# Reading a nanobody interface on the histidine utilization repressor

The binder, a nanobody, covers two helical stretches and the adjoining loops of the histidine utilization repressor from Alphaproteobacteria. All structures and binding effects described here are computed, and none is measured.

Target: MTLSLHERIRTDIETGILSGKLAPDQRIPVEHELMEVYGCSRMTVNKALSALVAAGLIDRRKRAGSFVARPKVDSMVLDVPDLAAEVAKRGGVYGYRLLIRKVRAPDRDKGEEQALAGTGKLLQIDGIHLADGVPLAVERRLISLAAVPAIEEIDPEVESPGGWLLRHVPWTEAETRISAVPAEGETATLLGVGPTTPCLLVERQTWRGKERITSVQQYFLGDQYSLVARFGHGVPAK

Starting binder: EVQLVESGGGVVQPGGSLRLSCVASRIDVSLSLIAWYRQTPGNQRDWLATIRDDGNTQYADSVKGRFTVSRDNAKNTVYLQMNSLRPEDTALYYCRDFLGNYWGQGTLVTVSS

The predicted pose of the binder on its target:
């Protein structure tokens, strides 16, 4: 089946944009050129261009023509993940195993712990995230008891500390650092892998305004987990 | 840096024929919409013919029946076969990657007795 001319025009331009042949801010050929080259009416060209505008792939600029839209880079910021939801999305069964639950003073040699604690103490809550009973990630988490006193009452067997924080504690800003590191020592043992097995180390700090909420380190097995970001001016996902 | 290089221009008598070539680099002509244009001094470039990636062609009324656009994918080259040439066909001929907006430098065709 051959495409209609308006679908052909739309597809040609769309493919050019998605492949990088047409760069952001590049001018789309003017309507009369499209009419000539494709052998079609102005209404056919307008139908194709309107579909591209609706999809966010081009912008019309009054009296200047149509241009390839510039993607918004800010829309690619990694969100704070809900691992239980992510495992369930893949058809798996999420689990969490508590390793350490301890209220303690911040380490006096670690300024980041002191900043997190503020005037209070820290809840250290370490655990293993499981997918279908198999270790997915080892997590080491500190939570400010000054900022989140209610966290002392949670049941980690009902809800992981991260999941509880996402649902019950407002946050305004997060900083995430992702590194490749070898699994070492206790982390390798807890993950059930040999030393030097590649891991993704995700480190995150979370704020509510100027108040620090939590600091977490998560060691994911590199062959079991990946972080994916997609960006550009595509058709919105459902 | 996409490059398009036209060749095959020259001097020919009315009624004669020429075949122009457009050799592309850094793009694949089999995946591109390539168009031919011509320009006389003091005028805008006039569209003549197009070949699409699916092989479909379009022609301006002024050259329909006399000019044929074709493609050799192995050589990454688009051709314009010009038959029954007339003095008014005298012009500088360009090929263009239509969507990418890349132009060649042109090749001169002169039709005179």
């Amino acid at each position: 089946m051959t495409l209609s001319l308006h679908e052909r025009i739309r597809t040609d331009i769309e493919t050019g944009i998605l492949s990088g042949k047409l760069a952001p801010d590049q001018r789309i050929p003017v309507e009369h050129e499209l009419m000539e080259v494709y052998g079609c009416s102005r209404m056919t060209v307008n139908k194709a261009l309107s579909a591209l505008v609706a999809a966010g792939l081009i912008d019309r600029r009054k009296r200047a023509g149509s241009f390839v839209a510039r993607p918004k880079v800010d829309s690619m910021v990694l969100d704070v993940p809900d691992l239980a939801a992510e495992v369930a999305k893949r058809g798996g069964v999420y689990g969490y195993r508590l390793l350490i639950r301890k209220v303690r003073a911040p380490d006096r040699d670690k300024g980041e712990e002191q900043a997190l604690a503020g005037t209070g103490k820290l809840l250290q809550i370490d655990g293993i995230h499981l997918a279908d009973g198999v270790p997915l990630a080892v997590e080491r988490r500190l939570i400010s008891l000054a900022a989140v006193p209610a966290i002392e009452e949670i049941d980690p067997e009902v809800e992981s500390p991260g999941g509880w924080l996402l649902r019950h504690v407002p946050w305004t800003e997060a900083e995430t650092r992702i590194s490749a590191v070898p699994a070492e020592g206790e982390t390798a043992t807890l993950l059930g892998v040999g030393p030097t097995t590649p891991c993704l180390l995700v480190e995150r700090q979370t704020w509510r305004g100027k108040e620090r909420i939590t600091s977490v380190q998560q060691y994911f097995l590199g062959d079991q987990y990946s972080l994916v970001a997609r960006f550009g001016h595509g058709v919105p996902a459902k | 840096e996409v490059q398009l290089v036209e060749s095959g221009g020259g001097v020919v008598q009315p009624g004669g024929s020429l075949r122009l070539s457009c050799v592309a680099s850094r793009i694949d002509v089999s995946l591109s919409l390539i168009a031919w244009y011509r320009q006389t001094p003091g005028n805008q470039r006039d569209w003549l013919a197009t070949i699409r990636d699916d092989g479909n062609t379009q022609y301006a009324d002024s050259v329909k029946g006399r000019f044929t656009v074709s493609r050799d994918n192995a050589k990454n080259t688009v051709y314009l076969q010009m038959n029954s040439l007339r003095p008014e066909d005298t012009a500088l001929y360009y090929c263009r990657d239509f969507l990418g907006n890349y132009w060649g430098q042109g090749t001169l065709v002169t039709v005179s007795s």

The helices present R8, D12, I13, E33, L34, E36, V37 and Y38, and the loops add K21, L22, Q26, P29 and G39. Numbering runs sequentially along each chain, not by an antibody scheme. All mutations are in the binder, and each mutant is compared with the baseline, the best design so far.

## The binder's loops around target V37

Problem: Binder L33, in CDR1, rests on target V37 and Y38, while N101, in CDR3, grazes Q26. What follows from L to G at position 33 and N to L at position 101?

Solution: The mutant is predicted to bind far worse, with no reliable placement. Glycine probably leaves a hydrophobic surface uncovered.

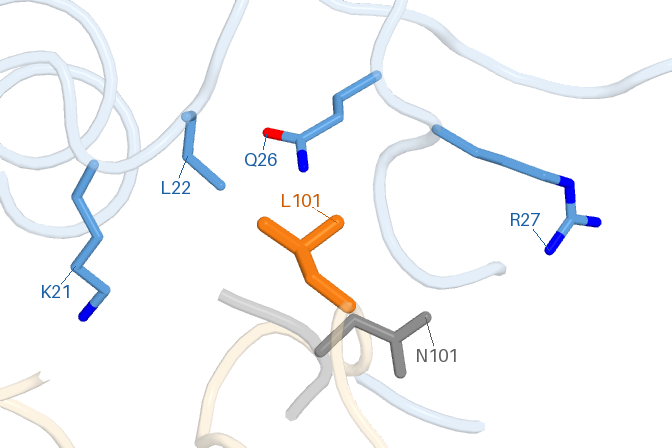
N to L at position 101 near target K21, L22, Q26 and R27, with the old side chain gray, the new one orange and the target blue. Only one of the repeated predictions is pictured each time, with dashes for its possible hydrogen bonds; a bond that most other predictions lack is treated as absent in the text.

Problem: Binder Q58, in CDR2, lies against target Y38 and G39; F98, in CDR3, nestles among P29, E33, L34 and V37. How do Q to Y at position 58 and F to S at position 98 fare?

Solution: Affinity is expected to fall sharply, and no convincing complex forms. Serine seems too small and polar for that patch.

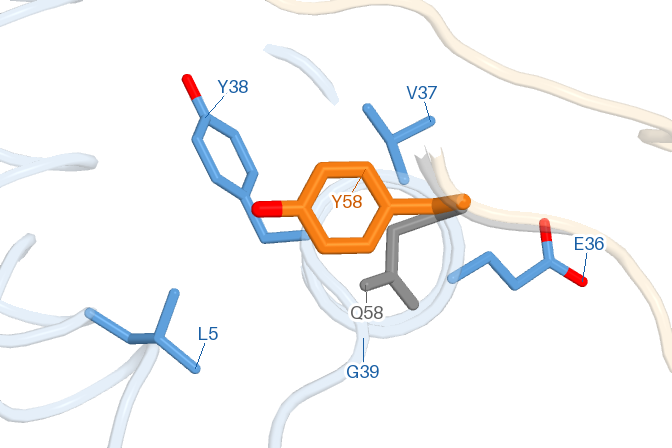
Q to Y at position 58, overlaid on the baseline pose, near target V37, Y38 and G39.

Problem: At those same contacts, what about Q to S at position 58 and F to Y at position 98?

Solution: By the model, binding is much less likely, and the pose is uncertain. Tyrosine's hydroxyl may not fit, though shortening residue 58 could also matter.

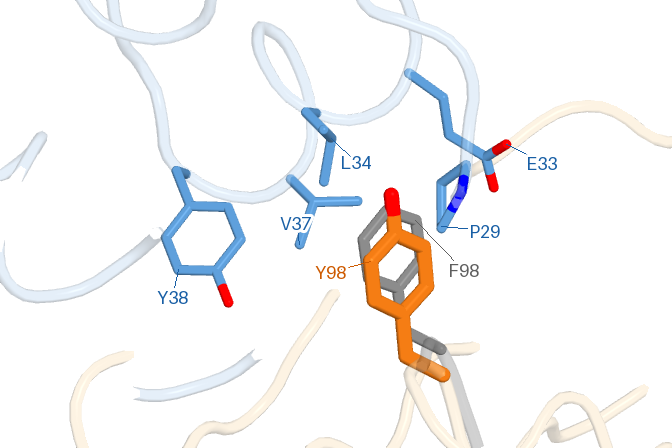
F to Y at position 98 beside target P29, E33, L34 and V37.

Problem: Binder R52, in CDR2, touches target Y38 near the like-charged R8. What if R to L at position 52 accompanies F to T at position 98, on the P29 patch?

Solution: Predicted binding is far worse. Binder L52 retains Y38, but T98 reaches only V37. Binder T50 gains a hydrogen bond to V37's backbone and L99 reaches I13, apparently too little to replace the ring.

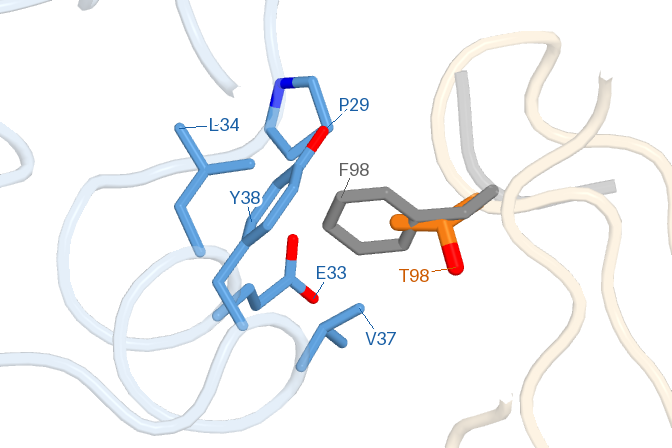
F to T at position 98 beside target P29, E33, L34 and V37.

Problem: Next to F98, binder L99 touches target D12 and makes a backbone hydrogen bond to Q26. What do F to N at position 98 and L to K at position 99 do?

Solution: They are expected to reduce affinity greatly, leaving no dependable pose. Two polar side chains probably suit this largely nonpolar area poorly.

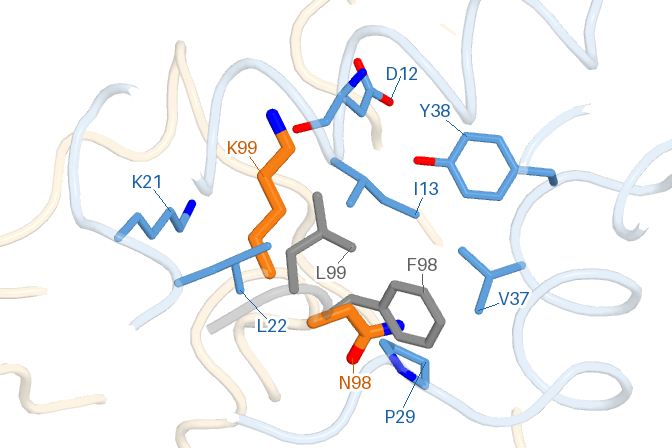
F to N at position 98 and L to K at position 99, overlaid on the baseline pose, near target D12, I13, P29 and V37.

Problem: Binder F98 borders the target's acidic E33, and Q58 touches Y38. How does Q to Y at position 58 do with F to R at position 98?

Solution: This mutant is far less likely to bind, by the model, and lacks a credible placement. Burying a charge against L34 and V37 may outweigh any attraction to E33.

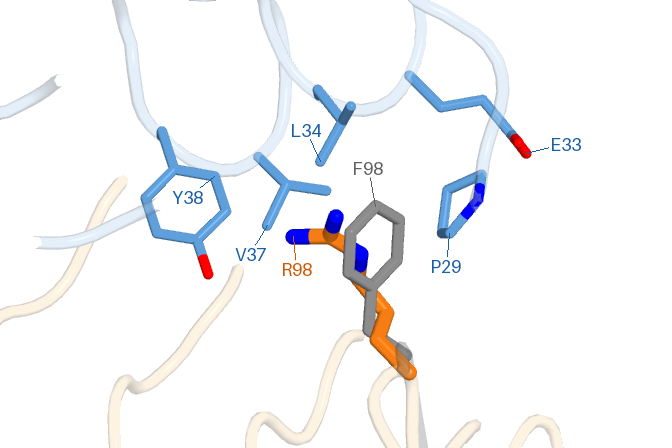
F to R at position 98, overlaid on the baseline pose, near target E33, L34 and V37.

Problem: Binder G100, in CDR3, skims target K21, L22 and Q26. What results from G to W at position 100 with F to S at position 98, on the P29 patch?

Solution: The mutant is predicted to bind much worse, with no settled pose. Both serine-98 mutants share this result, suggesting that the missing ring matters.

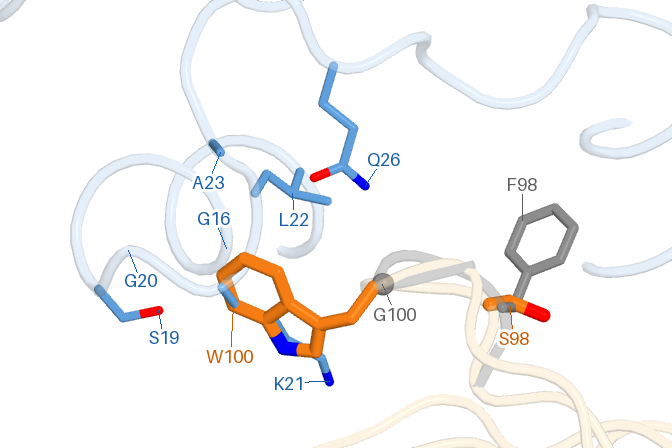
F to S at position 98 and G to W at position 100, overlaid on the baseline pose, with target K21, L22 and Q26.

## Charged contacts and their neighbors

Problem: Binder T50, in CDR2, touches target V37, and D97, in CDR3, forms a salt bridge with K21. What comes of T to L at position 50 and D to L at position 97?

Solution: A large drop in affinity is expected. Binder L50 still meets V37, but L97 has no stable partner. Binder R52 trades Y38 for R8 and a D12 salt bridge, and L99 reaches I13, while L33 loses V37 and D53 loses its R8 bridge. The missing charge or the added bulk may shift the binder.

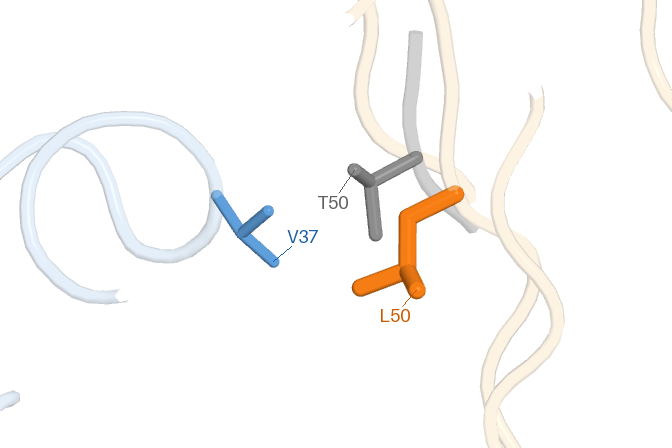
T to L at position 50 beside target V37.

Problem: Binder R52 lies on target Y38, and R96, in CDR3, pairs with E33. How do R to Y at position 52 and R to I at position 96 perform?

Solution: The model makes binding far less likely and finds no trustworthy pose. Isoleucine cannot form the E33 salt bridge, a plausible cause.

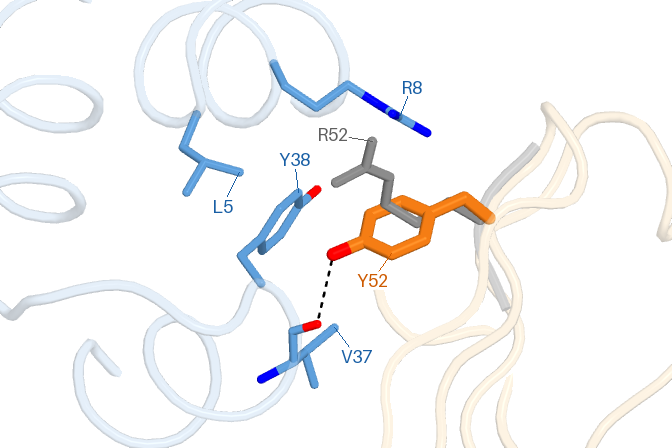
R to Y at position 52 near target R8, V37 and Y38.

Problem: Binder S32, in CDR1, and G100 both brush target K21. What about S to T at position 32 and G to D at position 100?

Solution: The mutant is predicted to bind worse. Binder T32 still only brushes K21, while D100 lies against it and forms a salt bridge. These contacts do not explain the loss.

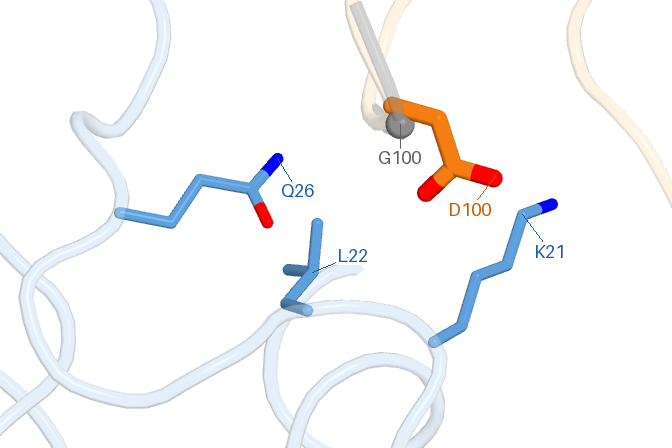
G to D at position 100 near target K21, L22 and Q26.

## The surface from target P29 to G39

Problem: Binder L33 and F98 both contact target V37. What happens with L to M at position 33 and F to Y at position 98?

Solution: These mutations are expected to reduce affinity steeply, and the placement is unreliable. Both are conservative, so the fit here may be tight.

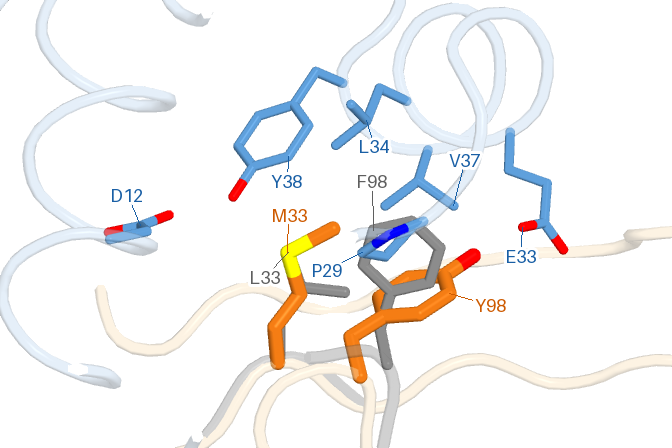
F to Y at position 98 and L to M at position 33, overlaid on the baseline pose, near target P29, V37 and Y38.

Problem: Binder F98 sits by target P29, and G100 edges Q26. How does F to Y at position 98 fare with G to T at position 100?

Solution: Binding is predicted to be far worse, without a clear pose. Tyrosine 98 gives this result with three different partners, which casts suspicion on its hydroxyl.

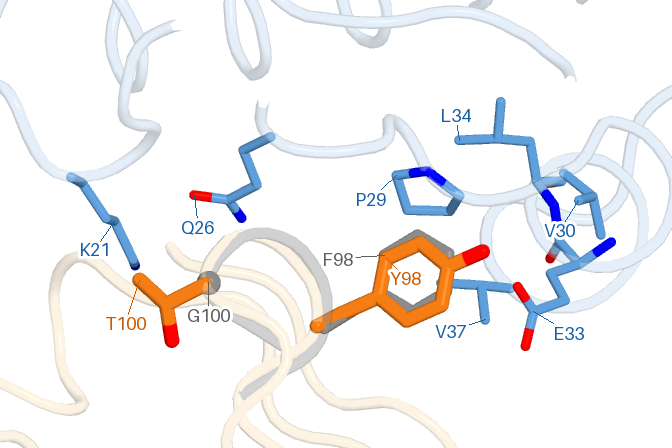
F to Y at position 98 and G to T at position 100, overlaid on the baseline pose, near target Q26, P29 and L34.

Problem: Binder R52 and Q58 both touch target Y38, with R52 close to R8. What follows from R to H at position 52 and Q to L at position 58?

Solution: The mutant is predicted to bind better and becomes the baseline. Binder H52 keeps Y38 and hydrogen-bonds to V37's backbone; L58 keeps Y38 but leaves G39. Less repulsion from R8, the new bond and a more hydrophobic contact may each contribute.

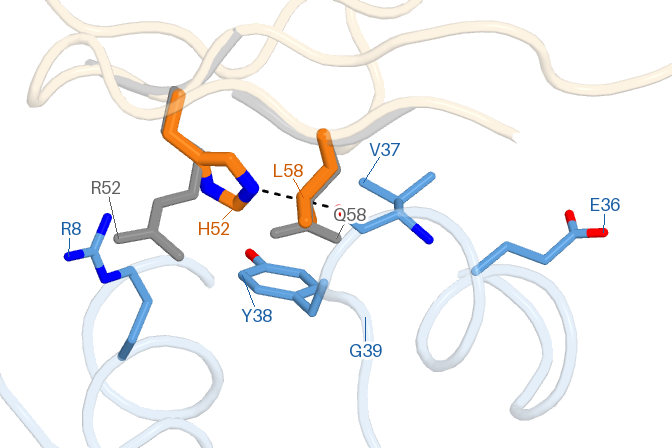
Q to L at position 58 and R to H at position 52, with the old binder overlaid on the new pose, near target R8, V37 and Y38.

Problem: Binder T50 touches target V37, and L99 now meets D12, I13 and P29. What do T to A at position 50 and L to Y at position 99 do?

Solution: They are expected to enhance affinity, and both join the baseline. Binder A50 still touches V37. Binder Y99 keeps leucine's contacts, including the Q26 backbone bond, adds L22, L34 and Y38, and hydrogen-bonds to Y38. The ring probably fills this hollow better, although alanine may help too.

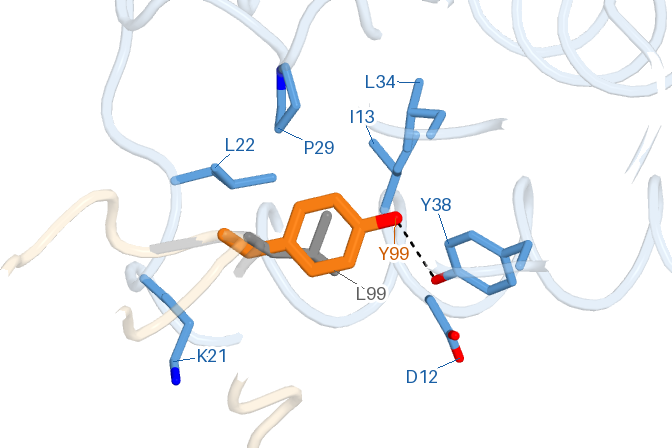
L to Y at position 99 among target D12, I13, L22, P29, L34 and Y38.

Problem: Binder L33 covers target V37 and Y38, and G100 grazes K21 and Q26. What about L to F at position 33 and G to S at position 100?

Solution: By the model, the mutant is much less likely to bind. Binder F33 adds D12 and S100 remains peripheral, but D97 loses its K21 salt bridge. Either larger side chain might displace CDR3.

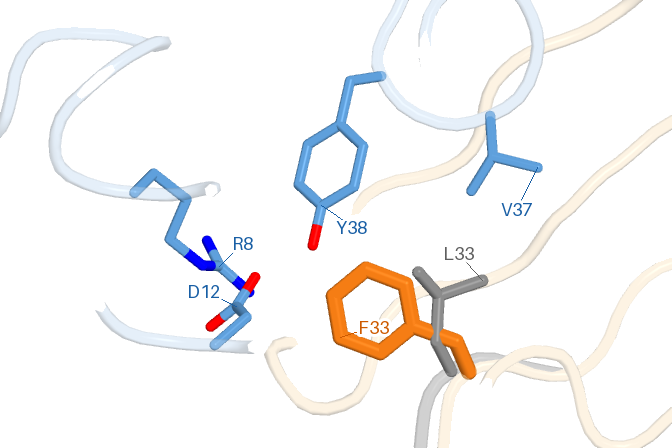
L to F at position 33 near target D12, V37 and Y38.

Problem: Binder A50 meets target V37, and L58 meets Y38. How do A to T at position 50 and L to Y at position 58 fare?

Solution: Predicted binding is far worse. Binder T50 keeps V37, and Y58 touches both Y38 and G39, so the contacts offer no clear explanation.

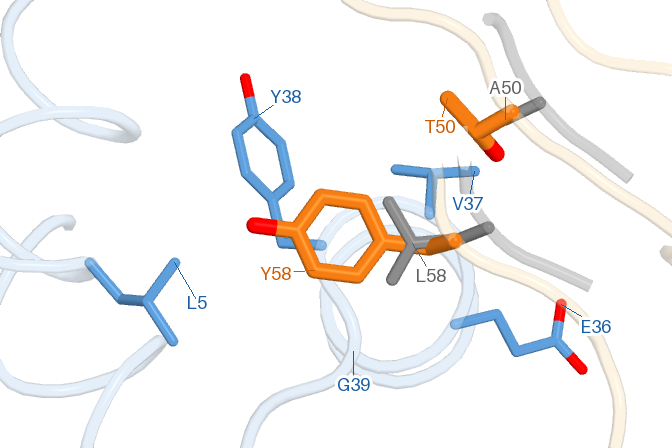
L to Y at position 58 and A to T at position 50 near target V37, Y38 and G39.

## The whole interface

The best design carries A50, H52, L58 and Y99. It is predicted to bind far better than the start, with a confidently modelled interface.

Final binder: EVQLVESGGGVVQPGGSLRLSCVASRIDVSLSLIAWYRQTPGNQRDWLAAIHDDGNTLYADSVKGRFTVSRDNAKNTVYLQMNSLRPEDTALYYCRDFYGNYWGQGTLVTVSS

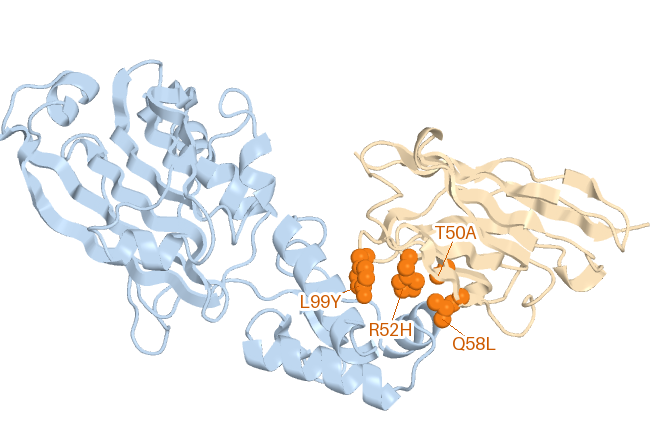
The final complex, target pale blue and binder pale orange, with side chains changed from the start as orange spheres.

The predictions favor a hydrophobic center: binder F98 against target P29, L34 and V37, and Y99 reaching I13, L22 and Y38. Binder L33, framework W47 and a small A50 cover V37, while H52 and L58 flank Y38. Around this center, they favor complementary charges: binder D53 and D54 with target R8, R96 with E33, and D97 with K21, which also hydrogen-bonds to S32.

The predictions disfavor replacing binder F98, even with tyrosine, altering L33 or G100, placing tyrosine at 58, and removing the charges at 96 or 97. Every mutant pairs two mutations, so these single-position preferences remain inferences.